# Design review: a nanobody against a Chryseobacterium protein-disulfide isomerase

A glutamate flanked by hydrophobic residues marked this largely helical site on the target, a protein-disulfide isomerase from Chryseobacterium. Every structure and binding outcome described here was computed, not measured.

Target sequence, possibly one domain of the protein: MSVLRIPVSPNDHVQGDPNTAKIVLVEYGDYQCPYCGHAFPLVKRFAEEHSDEVAFIFRNFPLTDSHEYAMAAATIAEAAGKQGKFWEMHDLIYNNQNMLNEDMLKECIKALKLDIHKVENDITTANLQDKIETDFEGGVRSGVNGTPSFFVNNQKWEDYDGTYDSFIDLLS

Starting nanobody: QVQLQESGGGLVQPGGSLRLSCAASGTTFSVLLLGWYRQAPGKERELVASIFLDDNTRYAESVEGRFTISRDNVKNTLYLQMNSLKPEDTAMYYCRDFLKGSWGQGTQVTVSS

Modelled complex:
Amino acid sequence: MSVLRIPVSPNDHVQGDPNTAKIVLVEYGDYQCPYCGHAFPLVKRFAEEHSDEVAFIFRNFPLTDSHEYAMAAATIAEAAGKQGKFWEMHDLIYNNQNMLNEDMLKECIKALKLDIHKVENDITTANLQDKIETDFEGGVRSGVNGTPSFFVNNQKWEDYDGTYDSFIDLLS
Amino acid sequence: QVQLQESGGGLVQPGGSLRLSCAASGTTFSVLLLGWYRQAPGKERELVASIFLDDNTRYAESVEGRFTISRDNVKNTLYLQMNSLKPEDTAMYYCRDFLKGSWGQGTQVTVSS
């Protein structure tokens, strides 16, 4: 049995209200993982169509040994978050996952009109990498051994099967 | 331990040039942000040049117009071309991959009048 070891907090990227939602859904994900790419439209639909019952949190779990661009993508999403555009960047990266590389990330920065000097400065201060590393280590401590891994109301969700119906079952 | 290895330093006269190289041993450079730092004795290290996503370069005011950072992805090598060197440029020079860890040994640049 695996429980979420790092509680949801104001430092998390959240859609919905985790203090009132019936379902608090936490994902540990990797922007270059194909299975996370598959889950993305399912999670997005679930969280949007059930926004009064669901709070969604995304946490970084970059599999850097296998995924050349995973850390860069995570870093750029966190940088976008420093400018109030985390979810816009998160969505843009996953929607274009099959083209993930340096040029794609640069085009995403331009598309969201981020301040590129601020992006670079935020990377050099190491706050972004610290956040990503904290997410990853917390995931390891919580029993995450692959992506995507989901927790529902602090319990590891073992019944996720890559279908939308598995999310709908959480509402029953 | 040390994933980055600097070379190309040496003793030069003021007005001279050097090209520093940084090779990533046992790994590849990350694709995001690379840079060169320098540290003179008794001083804090300072960022002298950086390259972001292979085309956005920035330089410290003290070196702008004289130094050029570049990257060769085929050779997996980061460069710092240093022209019009001044005694104030004397320092140990380190390359850095901002998504990866520790500092290398550095390469000494000495500019003596």
């Amino acid at each position: 049995m695996s429980v979420l070891r790092i509680p949801v907090s104001p430092n998390d990227h959240v859609q919905g209200d985790p203090n009132t939602a019936k379902i608090v859904l936490v994902e540990y994900g990797d922007y270059q993982c194909p299975y996370c790419g598959h889950a993305f439209p399912l999670v997005k639909r679930f969280a949007e169509e059930h926004s009064d019952e669901v709070a969604f949190i995304f946490r970084n779990f970059p599999l850097t040994d296998s995924h050349e661009y995973a850390m860069a993508a995570a870093t750029i999403a966190e940088a976008a978050g420093k400018q109030g555009k985390f979810w816009e960047m998160h969505d843009l990266i996953y929607n274009n996952q099959n083209m993930l590389n340096e040029d794609m990330l640069k085009e995403c920065i331009k598309a969201l009109k981020l301040d590129i000097h601020k992006v670079e400065n935020d990377i050099t201060t190491a706050n972004l990498q610290d956040k990503i590393e904290t997410d990853f280590e917390g995931g390891v401590r919580s029993g995450v051994n692959g992506t995507p891994s989901f927790f529902v109301n602090n319990q590891k969700w073992e019944d996720y099967d890559g279908t939308y119906d598995s999310f709908i079952d959480l509402l029953s | 331990q040390v994933q980055l290895q600097e070379s190309g330093g040496g003793l030069v006269q003021p007005g001279g040039s050097l090209r520093l190289s940084c090779a990533a041993s046992g790994t590849t450079f990350s694709v995001l942000l690379l840079g060169w730092y320098r540290q003179a004795p008794g001083k804090e290290r300072e960022l002298v040049a950086s390259i972001f996503l292979d085309d956005n370069t920035r330089y410290a005011e003290s070196v702008e117009g004289r130094f050029t950072i570049s990257r060769d992805n085929v050779k997996n090598t980061l460069y710092l071309q240093m022209n019009s060197l001044k005694p104030e440029d004397t320092a140990m020079y380190y390359c850095r991959d901002f998504l990866k860890g520790s500092w290398g040994q550095g390469t000494q640049v000495t500019v003596s009048s």

Numbering runs sequentially along each chain, not by an antibody scheme. In the starting model that glutamate, target E120, met binder L33, S50, F52 and R58. Each variant was made from the best design so far, called the parent.

## 1. L to N at position 32, D to T at position 55

Binder L32 in CDR1 lay against target T75, I76 and I123, and D55 in CDR2 against target K106. Predicted binding after these mutations was greatly reduced. The variant could not be placed reliably on the target. A polar amide may have suited the hydrophobic patch poorly, but neither mutation was tested alone. The starting design remained the parent.

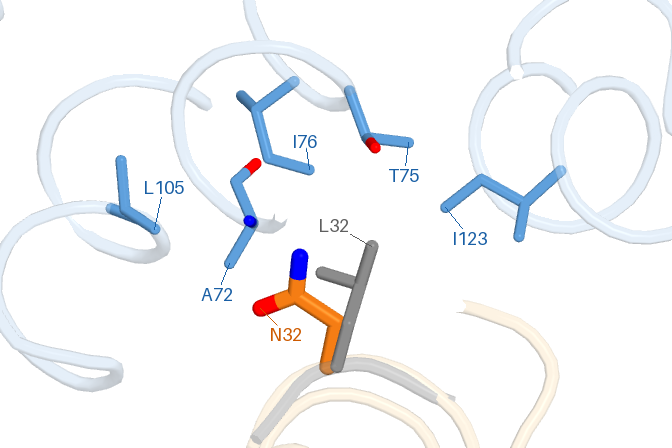
L to N at position 32 near target T75, I76 and I123, with the old side chain gray, the new one orange and target residues blue. Each close-up shows one of several predicted models, with close polar atoms joined by dashes; the text follows the consensus of the predictions, so the two can differ.

## 2. F to D at position 29

Binder F29 in CDR1 had no consistent target contact. Aspartate here yielded a much tighter predicted binder, which became the parent. D29 lay against target Y69 and hydrogen-bonded to it, despite the nearby negative charge of target E68. Binder L32 gained contact with target E102 and K106, including a backbone hydrogen bond to E102. A short hydrogen-bond acceptor probably helped seat the loop.

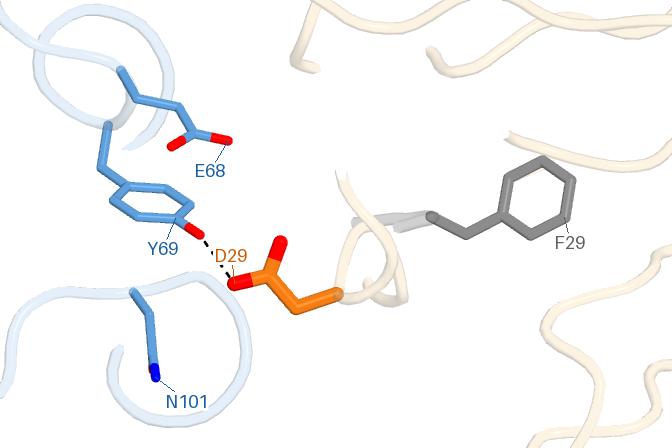
F to D at position 29 near target E68, Y69 and N101, with the old binder laid onto the new pose.

## 3. L to A at position 33, D to E at position 54

Binder L33 touched target E120 and I123, while D54 formed a salt bridge with target K106. Under these mutations, predicted affinity hardly moved, and the parent was kept. A33 only grazed I123, and E54 scarcely reached K106. New contacts may have compensated: binder F52 met I123, and the backbone of binder L99 hydrogen-bonded to target Q129.

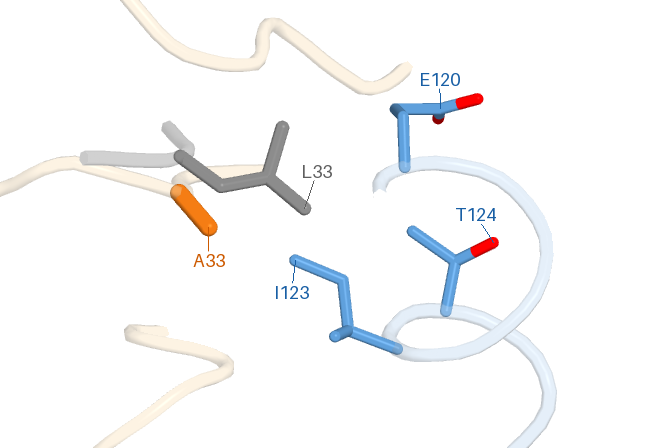
L to A at position 33, with target E120, I123 and T124.

## 4. N to D at position 56, G to Q at position 101

Binder N56 in CDR2 brushed target I116, and G101 in CDR3 had no lasting contact. The pair improved predicted affinity and was carried forward. D56 hydrogen-bonded to target H117, although it sat near the like-charged E120, and Q101 rested on target M71. Carboxylates make good partners for histidine, but either mutation could have contributed.

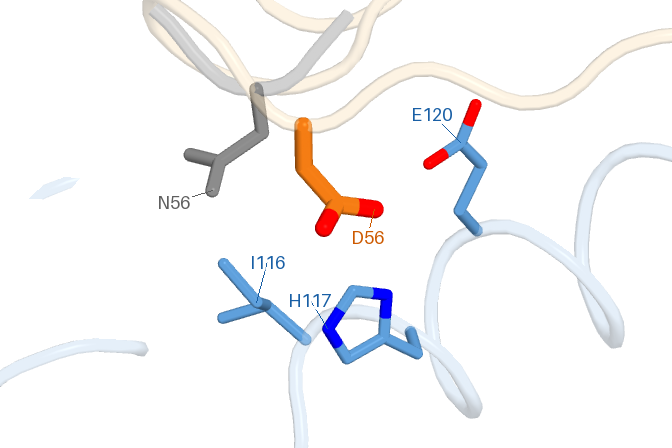
N to D at position 56, with target I116, H117 and E120.

## 5. R to N at position 58

Binder R58 in CDR2 touched and hydrogen-bonded to target N121. With asparagine, the binder was predicted to hold the target about as firmly. N58 kept the hydrogen bond, suggesting that arginine's length and charge were dispensable. The parent stayed.

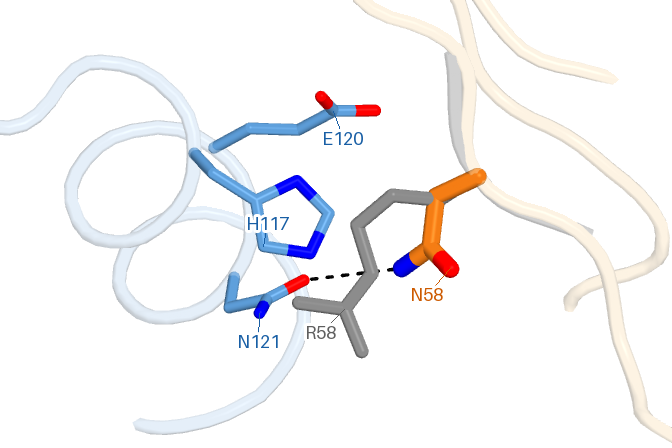
R to N at position 58, with target H117, E120 and N121.

## 6. L to I at position 33, F to P at position 98

Binder L33 contacted target E120 and I123, and F98 in CDR3 covered target I123 and T124. Computed affinity went down, and both mutations were dropped. I33 kept leucine's partners, while P98 lost T124 and made a backbone hydrogen bond to target Q129. Binder D29 also lost target Y69 and N101, so the branched isoleucine or the rigid proline may have shifted the pose.

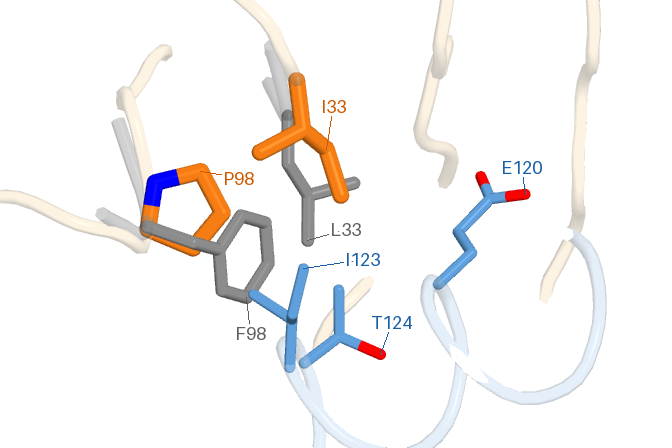
L to I at position 33 and F to P at position 98, with target E120, I123 and T124.

## 7. L to A at position 33

Binder L33, lying against target E120 and I123, was this time shortened alone. Predicted binding afterward was reduced, and the parent was retained. A33 made no stable contact, and binder L47 lost target T124. Lost hydrophobic packing was the likely cost. That cost apparently depended on context, since variant 3 tolerated alanine with a different parent and a second mutation.

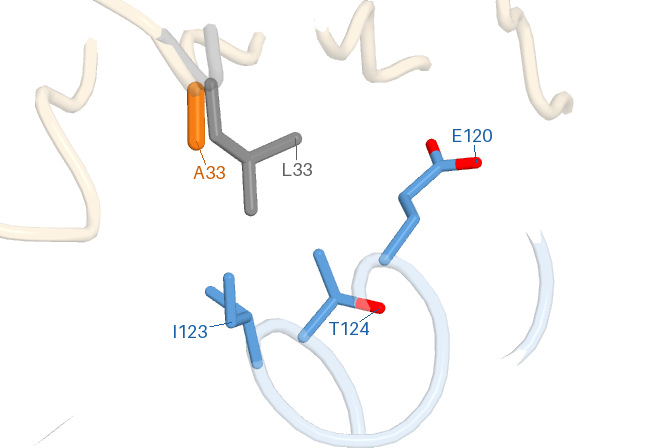
L to A at position 33, with target E120, I123 and T124.

## 8. V to P at position 31, Q to G at position 101

Binder V31 grazed target E102, and Q101 touched target M71. The mutations yielded a binder predicted to be roughly equivalent to the parent, and were not kept. P31 still grazed E102, while G101 lost M71. This hinted that the M71 contact mattered little, although proline could have masked a loss.

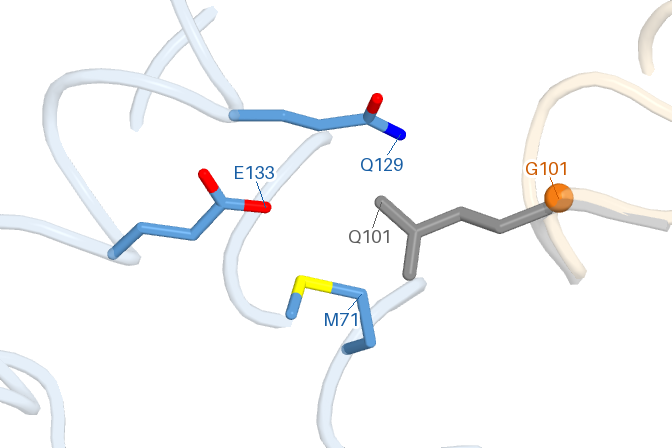
Q to G at position 101, with target M71, Q129 and E133.

## 9. D to L at position 29, L to V at position 99

Binder D29 hydrogen-bonded to target Y69 and the E102 backbone, while L99 in CDR3 sat among target A72, T75, I76, E102 and I123. Under these mutations, predicted affinity fell steeply, and the parent stood. L29 merely brushed E102, and V99 reached only target M71 and A72. Binder S30 and L32 lost hydrogen bonds too. Both the lost polar anchor and the shorter hydrophobic side chain were plausible causes.

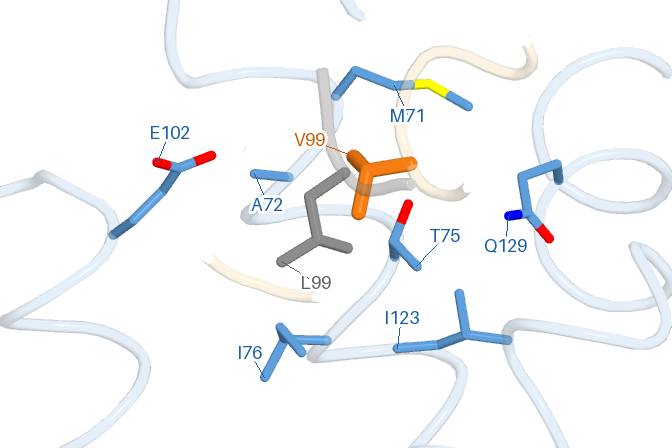
L to V at position 99, with target M71, A72, T75, I76 and I123.

## 10. L to H at position 32, F to I at position 98

Binder L32 lay against target E102, L105 and K106, and F98 against target I123 and T124. The pair greatly weakened predicted affinity and was discarded. H32 gained a hydrogen bond to target D103 but lost L105, binder S30 lost its bonds to D103, and I98 made only glancing contacts. New polar interactions apparently could not make up for these losses, though neither mutation was isolated.

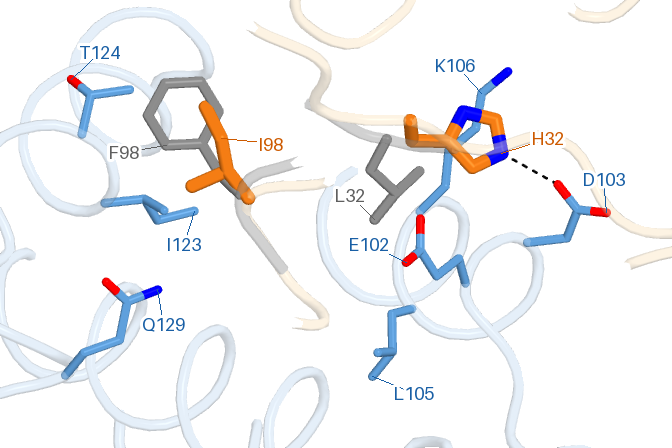
L to H at position 32 and F to I at position 98, with target D103, L105, I123 and T124.

## 11. L to G at position 99

Binder L99 occupied the patch formed by target A72, T75, I76, E102 and I123. With glycine, the modelled binder held the target far less firmly, so leucine stayed. G99 only skimmed target Q129, and binder D29 lost target Y69 and N101. Filling this patch probably supplied hydrophobic burial and helped keep CDR1 aligned.

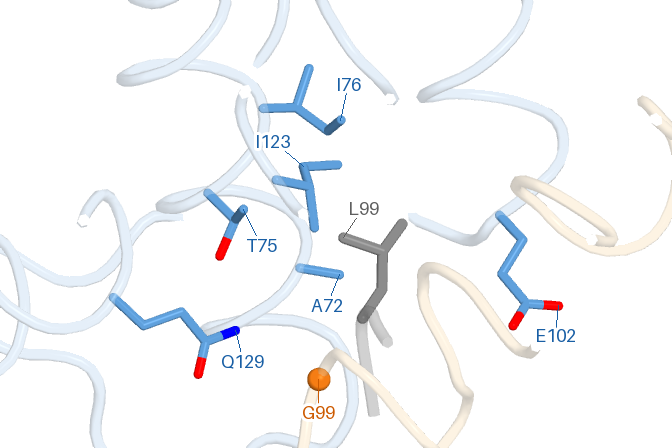
L to G at position 99, with target A72, T75, I76 and I123.

## 12. R to N at position 58, L to M at position 99

Binder R58 hydrogen-bonded to target N121, and L99 filled the patch around target T75. Computed affinity came out essentially flat, leaving the parent in place. N58 only brushed target E120, while M99 kept all of leucine's partners except target I76. Methionine seemed long and hydrophobic enough to stand in.

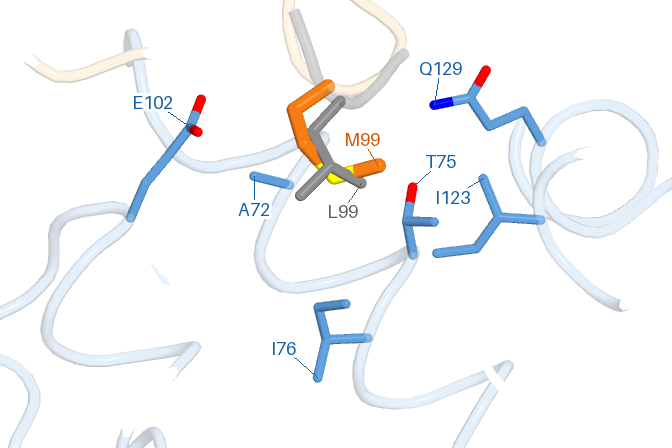
L to M at position 99, with target A72, T75, I76 and I123.

## 13. R to K at position 58

Binder R58 again began against target N121. Predicted binding after the mutation was improved, and this variant became the parent. K58 hydrogen-bonded to both target N121 and T124. Since the charge was unchanged, the gain probably came from how the smaller amine fitted between them.

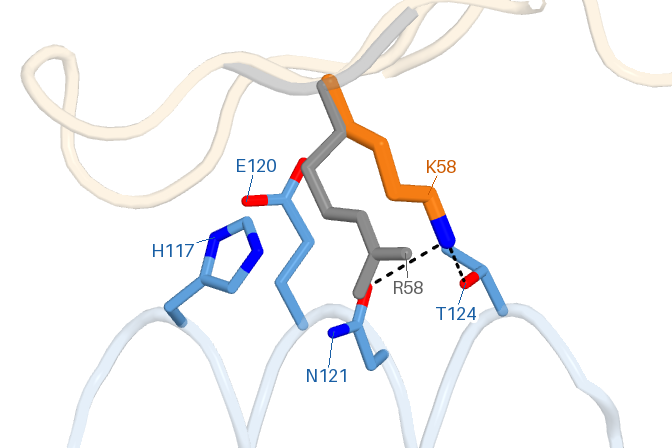
R to K at position 58, with target E120, N121 and T124.

## 14. F to L at position 52

Binder F52 in CDR2 rested on target I116, V119 and E120. Leucine yielded a much looser predicted binder and was not kept. L52 retained only E120, and binder D29 and S30 lost hydrogen bonds, although new ones formed elsewhere. The broad aromatic ring was probably needed to reach I116 and V119.

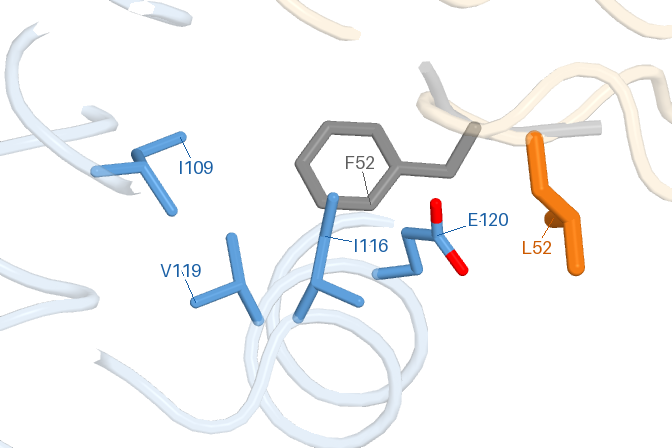
F to L at position 52, with target I109, I116, V119 and E120.

## 15. D to E at position 54, K to I at position 58

Binder D54 had no persistent contact in this parent, and K58 hydrogen-bonded to target N121 and T124. Under these mutations, predicted affinity rose, and both were carried forward. E54 formed a salt bridge with target K106, and I58 lay along target H117, E120 and N121. Hydrogen bonds also appeared from the binder's I51 backbone to target E120 and from binder Q101 to target E133. Longer reach or added packing could explain the gain, though E54 had made no such bridge in variant 3.

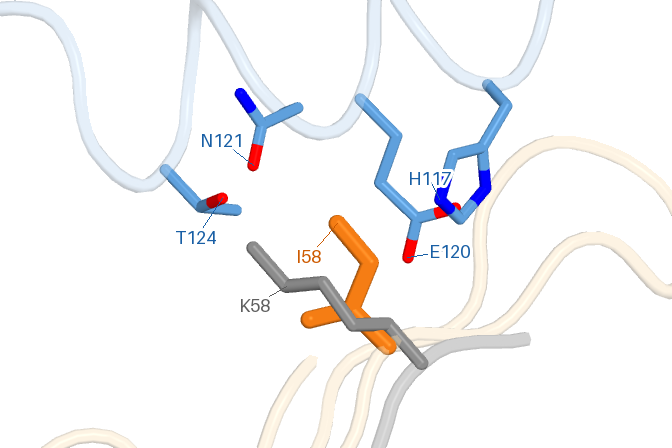
K to I at position 58, with target H117, E120, N121 and T124.

## 16. Q to R at position 101

Binder Q101 touched target M71 and hydrogen-bonded to target Q129 and E133. Arginine left predicted affinity about as it was, and was not adopted. R101 kept contact with M71 and Q129 and formed a salt bridge with E133, apparently an even trade for the hydrogen bonds.

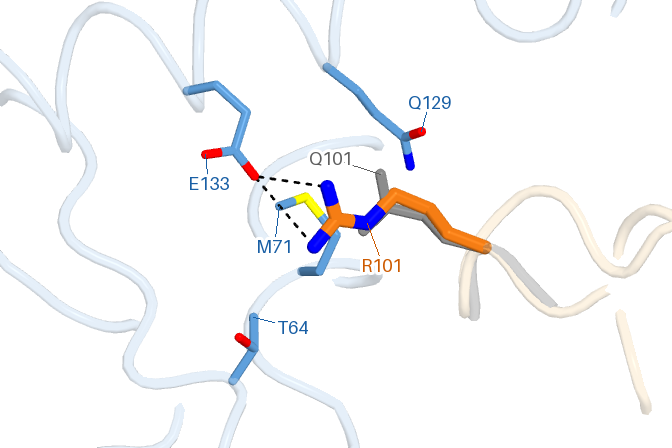
Q to R at position 101, with target M71, Q129 and E133.

## The best design and what the predictions favored

Variant 15 was the best overall, with a confidently modelled interface and far better predicted binding than the start. It carried the new residues D29, E54, D56, I58 and Q101.

Final sequence: QVQLQESGGGLVQPGGSLRLSCAASGTTDSVLLLGWYRQAPGKERELVASIFLEDDTIYAESVEGRFTISRDNVKNTLYLQMNSLKPEDTAMYYCRDFLKQSWGQGTQVTVSS

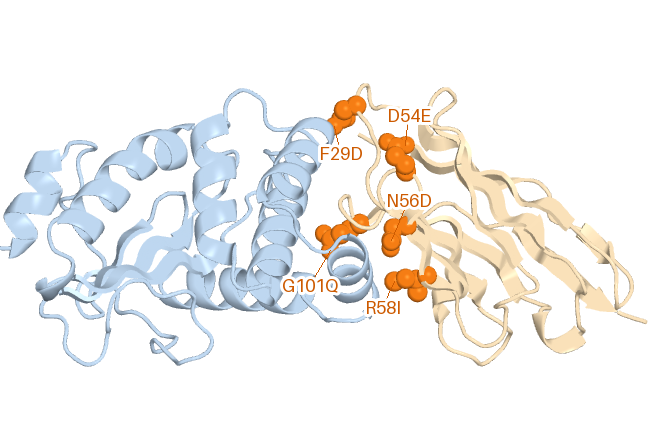
The whole final complex, with the target pale blue, the binder pale orange and side chains that differ from the start as orange spheres.

The predictions favored hydrophobic anchors edged by polar contacts. Single mutations gave the clearest support to an aromatic ring at binder position 52 against target I116 and V119, a leucine-sized hydrophobe at 99 against target A72 and T75, and aspartate at 29 facing target Y69. Leucine at 33 helped in at least one context. Support for binder L32, F98, E54 and D56 came only from paired mutations.

Binder positions 58 and 101 were more permissive: lysine beat arginine at 58, isoleucine there did better still alongside E54, and a salt bridge from 101 added no clear benefit. The predictions argued against shrinking the hydrophobic anchors and, less certainly, against polar side chains at 32 or losing the ring at 98.